Tuning a minibinder against an Enterococcus Spx/MgsR family regulator

An arginine on a target loop, held by both the backbone and an acidic side chain of the starting binder, distinguishes this site. The target is an Spx/MgsR family RNA polymerase-binding regulatory protein from Enterococcus, possibly just one domain of it, and the binder is a 94-residue miniprotein. Every structure and binding effect here is computed, and none is measured in a laboratory.

Target sequence: MGNILYSFRQSKARDDVVNWLIENKIFYNERKISKYEPLRRIEIINFLKLSDNGFEDILKRNLKKIEIDGNVHLIDELSTNQMIDMIIMKPLLLKNPILINKKKIIAGFQSNNMGIFIPKEVRKIKLEDLL

Starting binder: GLSFEEYLVASFGATPEQLERLGEAKREMRRDAPDPREAFEEIFEPVSEFFDDDGPPPDVSGMDPESARVMRLLWQYQMGEPLTDEDYEAVRNL

That arginine is Arg9. The site also includes the target's basic Lys60, Lys90 and Lys95, a strand carrying Ile66 and Glu67, and the helical Leu92 and Leu93. Each candidate makes one substitution in the parent, the best design so far, and is compared with it.

1. The first candidate has aspartate in place of Glu49, which rests against the target's Gln10 from the binder's third helix. The result is a predicted loss, and the starting design remains the parent. No reliable bound arrangement emerges, so any explanation is tentative, but the shorter side chain may not reach far enough along the target's loop.

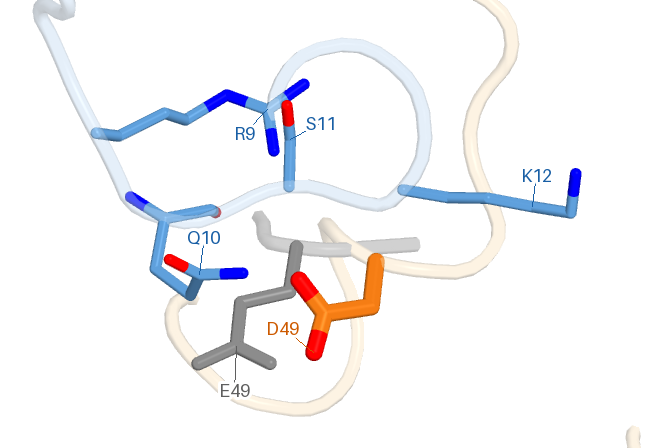
Aspartate in place of Glu49, with the old side chain gray, the new one orange, and the target's Arg9, Gln10, Ser11 and Lys12 blue. These views use one predicted model apiece and draw its polar contacts as dashes; the description keeps to bonds found in a majority of the models.

2. Valine goes in place of Gly80, a binder loop residue that forms a backbone hydrogen bond with the target's Glu67. A predicted gain makes this the new parent. Val80 packs against the target's Ile66, Leu92 and Leu93, and the binder's Tyr77 now meets Leu92, although the binder's Gln78 and Met79 give up some packing. Valine probably covers a hydrophobic patch that glycine, having no side chain, leaves bare.

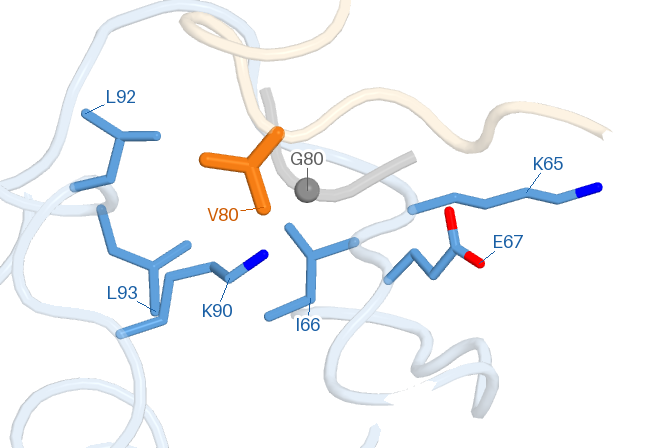
Valine in place of Gly80, beside the target's Ile66, Glu67, Leu92 and Leu93.

3. Next comes leucine in place of Gln78, in the binder's fourth helix. The glutamine hydrogen-bonds to the target's Arg9 and, through its backbone, to Lys60. The predicted gain is large, and leucine is carried forward. Leu78 keeps the backbone bond and packs against both residues. Arginine and lysine have long hydrocarbon stems beneath their charged tips, and leucine likely fits snugly against them.

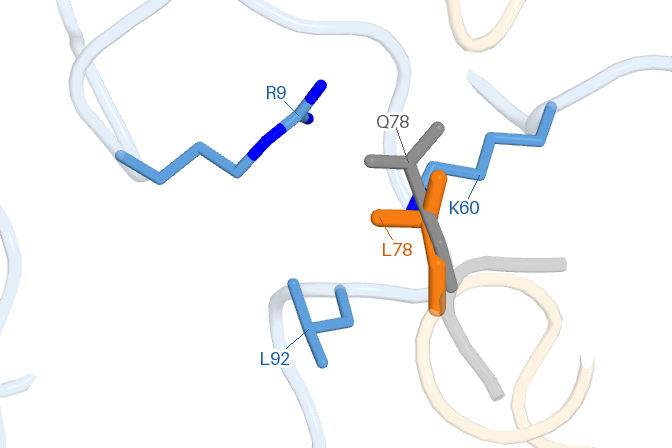
Leucine in place of Gln78, with the target's Arg9, Lys60 and Leu92.

4. This candidate puts methionine in place of Phe44, which lies against the target's Leu92 from the third helix. It brings a large predicted loss, so phenylalanine stays. Met44 finds no lasting contact, and the binder's Val80 and Pro82 lose their contacts with the target's Glu67 and Lys65, respectively. The rigid ring may brace the interface in a way that a flexible chain cannot.

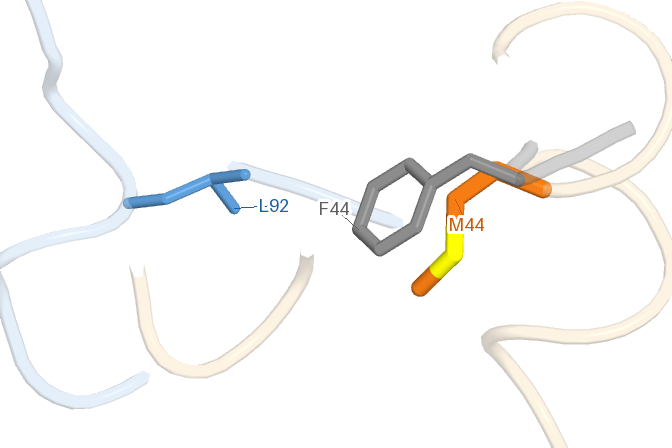
Methionine in place of Phe44, near the target's Leu92.

5. Phenylalanine stands in place of Tyr77, a fourth-helix residue that hydrogen-bonds to the target's Lys90 and packs on Leu92. Predicted binding is essentially unchanged, and the parent is kept. Phe77 lacks the hydrogen bond but still meets Leu92, suggesting that the ring matters more than its hydroxyl.

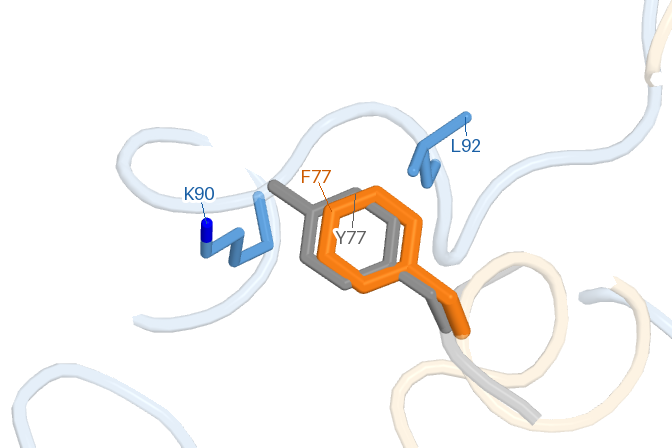
Phenylalanine in place of Tyr77, with the target's Lys90 and Leu92.

6. Tryptophan in place of Tyr77 alters the same contacts with the target's Lys90 and Leu92. Here the prediction is a loss, and tyrosine remains. Trp77 only grazes the two residues, perhaps because a double ring cannot settle where a single ring fits.

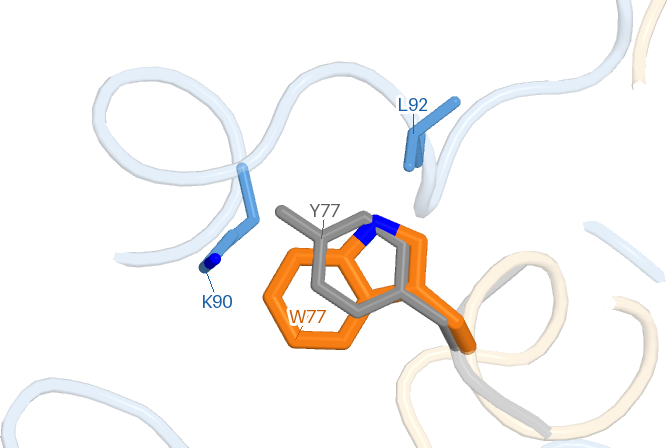
Tryptophan in place of Tyr77, with the target's Lys90 and Leu92.

7. The candidate carries phenylalanine in place of Glu81, a binder loop residue that just brushes the target's Lys65 and Glu67. A predicted loss leaves the parent as it is. Phe81 gains no stable partner, while its neighbors Val80, Pro82 and Leu83 all lose contacts with the target's strand. The ring seems to unsettle the loop without offering anything in return.

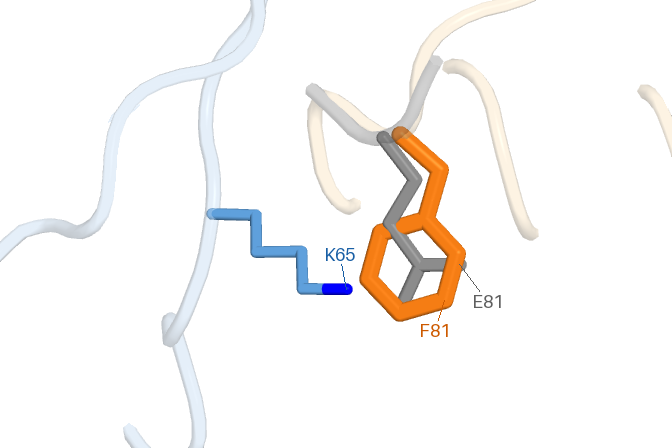
Phenylalanine in place of Glu81, near the target's Lys65.

8. Phenylalanine goes in place of Ser48, whose backbone hydrogen-bonds to the target's Arg9 from the third helix. This gives a predicted loss, and serine is retained. The backbone bond survives, but the binder's Phe44 and Tyr77 come away from the target's Leu92, which the binder's Glu41 touches instead. The added bulk probably displaces useful hydrophobic packing.

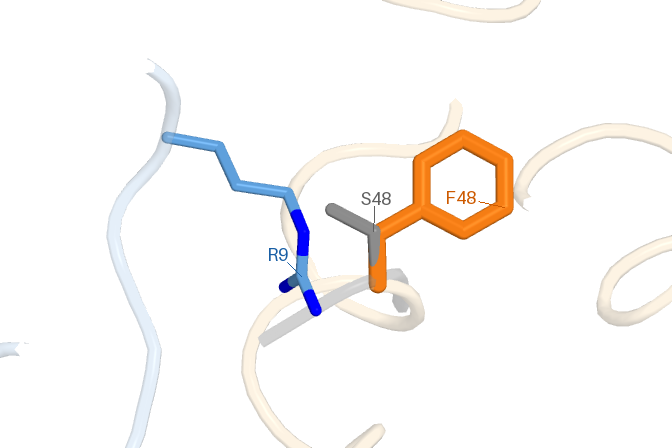
Phenylalanine in place of Ser48, beside the target's Arg9.

9. Glycine returns in place of Val80, which in the current parent packs on the target's Ile66, Lys90, Leu92 and Leu93 and shares a backbone hydrogen bond with Glu67. The predicted loss is large, so valine stays. Gly80 keeps that bond and adds one to Lys90, but its packing disappears, and the binder's Tyr77, Leu78 and Pro82 each lose a contact. Backbone bonds apparently cannot make up for an uncovered hydrophobic patch.

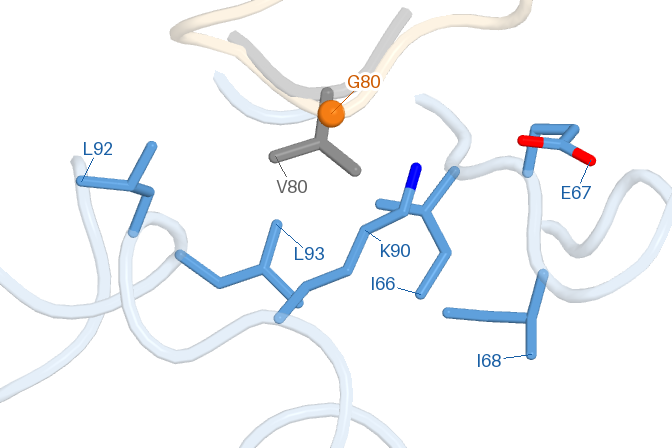
Glycine in place of Val80, with the target's Ile66, Glu67, Lys90, Leu92 and Leu93.

10. Glutamine is tried in place of Met79, a fourth-helix residue resting on the target's Lys60. The prediction shows neither gain nor loss to speak of, and methionine is kept. Gln79 only skims the target's Lys60 and Leu63, so the methionine's packing probably contributes little.

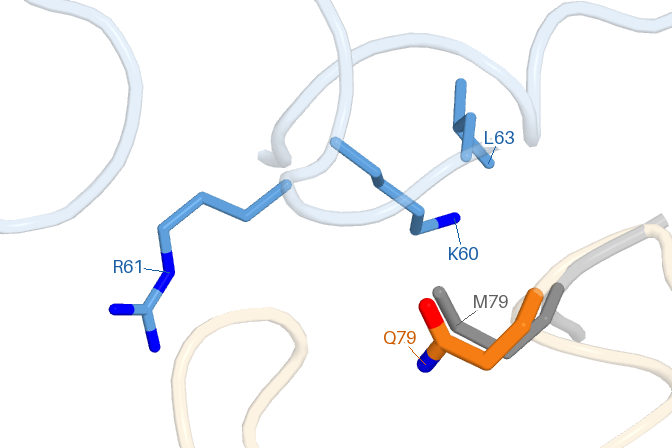
Glutamine in place of Met79, with the target's Lys60, Arg61 and Leu63.

11. This candidate has phenylalanine in place of Leu78, which packs on the target's Arg9 and Lys60 and bonds to Lys60 through its backbone. It yields a predicted loss and is set aside. Phe78 hardly touches either residue, and the binder shifts. Its Glu49 and Asp53 pick up contacts, but its Phe44 and Tyr77 leave the target's Leu92, and its Phe51 releases Arg9. Shape seems to matter here as well as hydrophobicity.

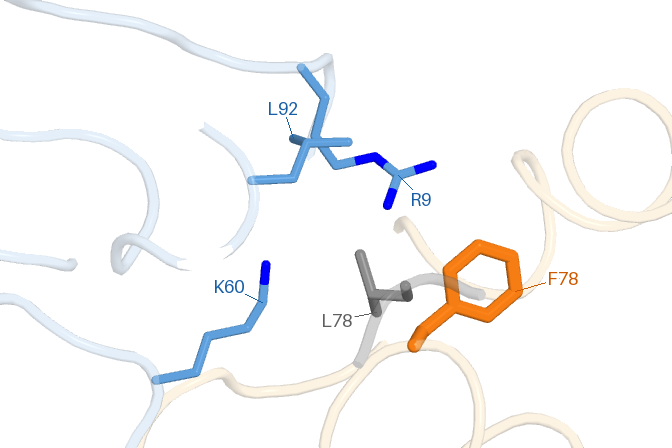
Phenylalanine in place of Leu78, with the target's Arg9, Lys60 and Leu92.

12. Phenylalanine goes in place of Leu83, a binder loop residue whose backbone hydrogen-bonds to the target's Glu67. The outcome is a predicted loss, so leucine remains. Phe83 makes the same bond, and the contacts do not explain the difference.

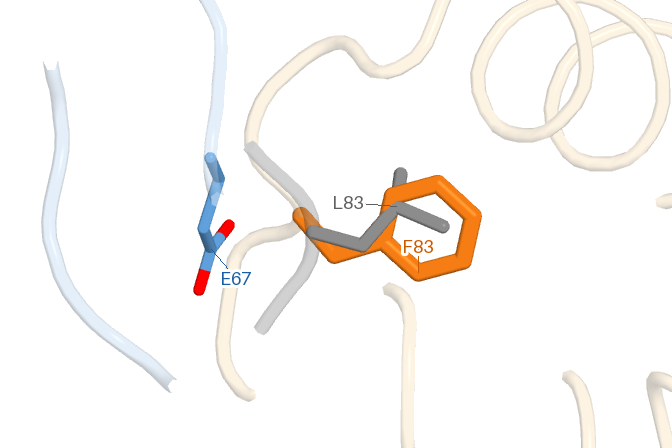
Phenylalanine in place of Leu83, beside the target's Glu67.

13. Arginine is set in place of Leu78, the residue lying against the target's Arg9 and Lys60. A large predicted loss follows, and the parent stands. The binder has no dependable modelled position on the target. Repulsion is a plausible cause, since the substitution brings a positive charge close to two others.

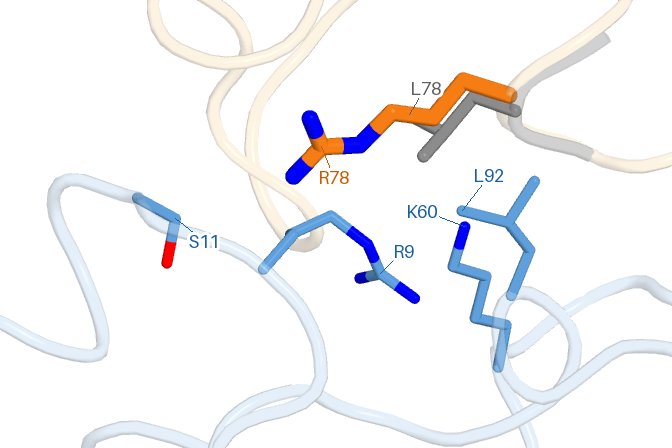
Arginine in place of Leu78, with the target's Arg9, Ser11, Lys60 and Leu92.

14. Aspartate sits in place of Val80, whose side chain meets the target's Ile66, Lys90, Leu92 and Leu93. The candidate shows a large predicted loss and is dropped. Asp80 forms a salt bridge with Lys90, bonds to the backbone of Glu67 and still touches Leu93, but it loses Ile66 and Leu92. The binder's Tyr77, Leu78 and Pro82 lose contacts too. A salt bridge is likely poor compensation for placing a charge on a hydrophobic patch.

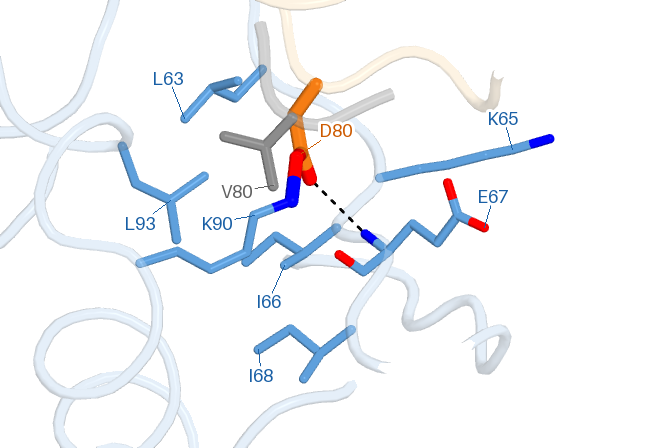
Aspartate in place of Val80, with the target's Ile66, Glu67, Lys90 and Leu93.

15. Leucine goes in place of Ser48, which holds the target's Arg9 through its backbone. The predicted loss is large, and serine stays. The backbone bond persists and the binder's Asp54 gains packing on the target's Lys95, but the binder's Phe44 and Tyr77 again part from Leu92. Both bulky replacements suggest that space is tight, although the contacts do not show why leucine fares worse than phenylalanine.

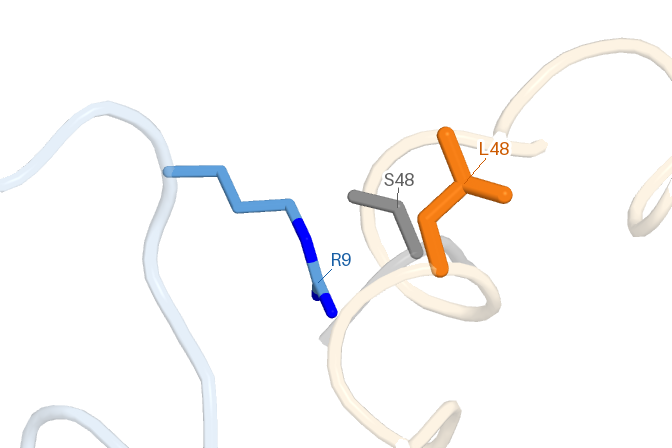
Leucine in place of Ser48, beside the target's Arg9.

16. The candidate has tyrosine in place of Glu49, which packs only on the target's Gln10. A large predicted gain makes it the new parent. Tyr49 lies along the target's Gln10, Ser11, Lys12 and Asp15, hydrogen-bonding to Asp15 and pairing backbones with Lys12. The binder's Asp53 and Asp54 gain contacts with the target's Asn96 and Lys95, respectively, while Leu78 loses its backbone bond to Lys60. The long, polar-tipped ring probably reaches surface that glutamate and aspartate miss.

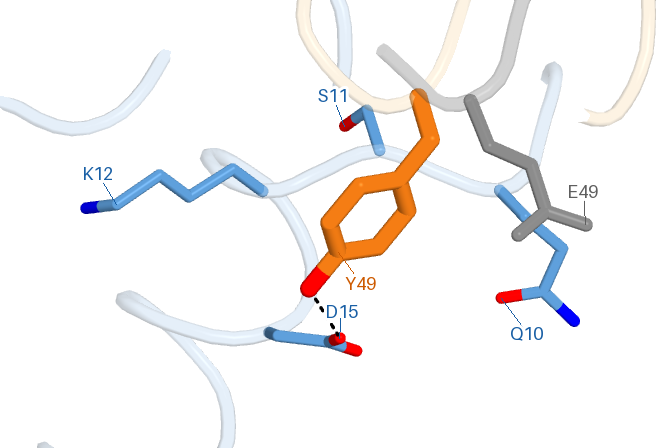
Tyrosine in place of Glu49, with the target's Gln10, Ser11, Lys12 and Asp15.

The best design combines Tyr49, Leu78 and Val80. It has a confidently modelled interface and a large predicted gain over the start.

Final binder: GLSFEEYLVASFGATPEQLERLGEAKREMRRDAPDPREAFEEIFEPVSYFFDDDGPPPDVSGMDPESARVMRLLWQYLMVEPLTDEDYEAVRNL

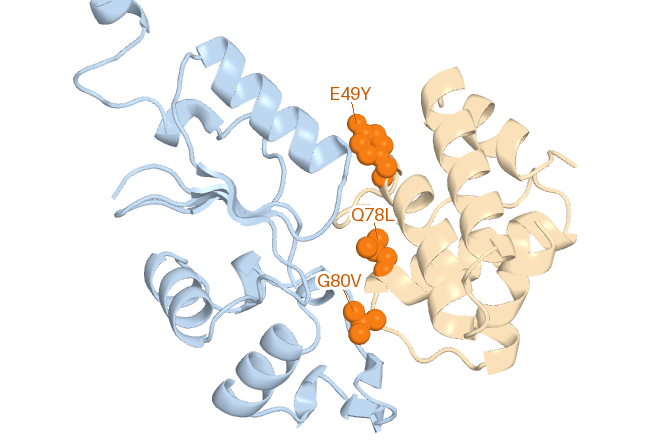
The whole final complex, with the target pale blue, the binder pale orange, and the side chains that differ from the start as orange spheres.

The predictions favor a binder that covers the target's Ile66, Leu92 and Leu93 with valine at position 80, supported by phenylalanine at 44 and a single aromatic ring at 77. They favor leucine at 78 against the stems of the target's Arg9 and Lys60, tyrosine at 49 reaching toward Asp15, and a small serine at 48. Around these, the binder's Asp53 and Asp54 form salt bridges with the target's Arg9, Lys60 and Lys95, though neither aspartate is varied here. Position 79 tolerates glutamine as well as methionine.

The predictions disfavor charge at 78 or 80, glycine at 80, bulk at 48, aspartate at 49, methionine at 44, tryptophan at 77, and phenylalanine at 78, 81 or 83. Overall, they reward side chains shaped to fit the target's surface while preserving the packing on its Leu92.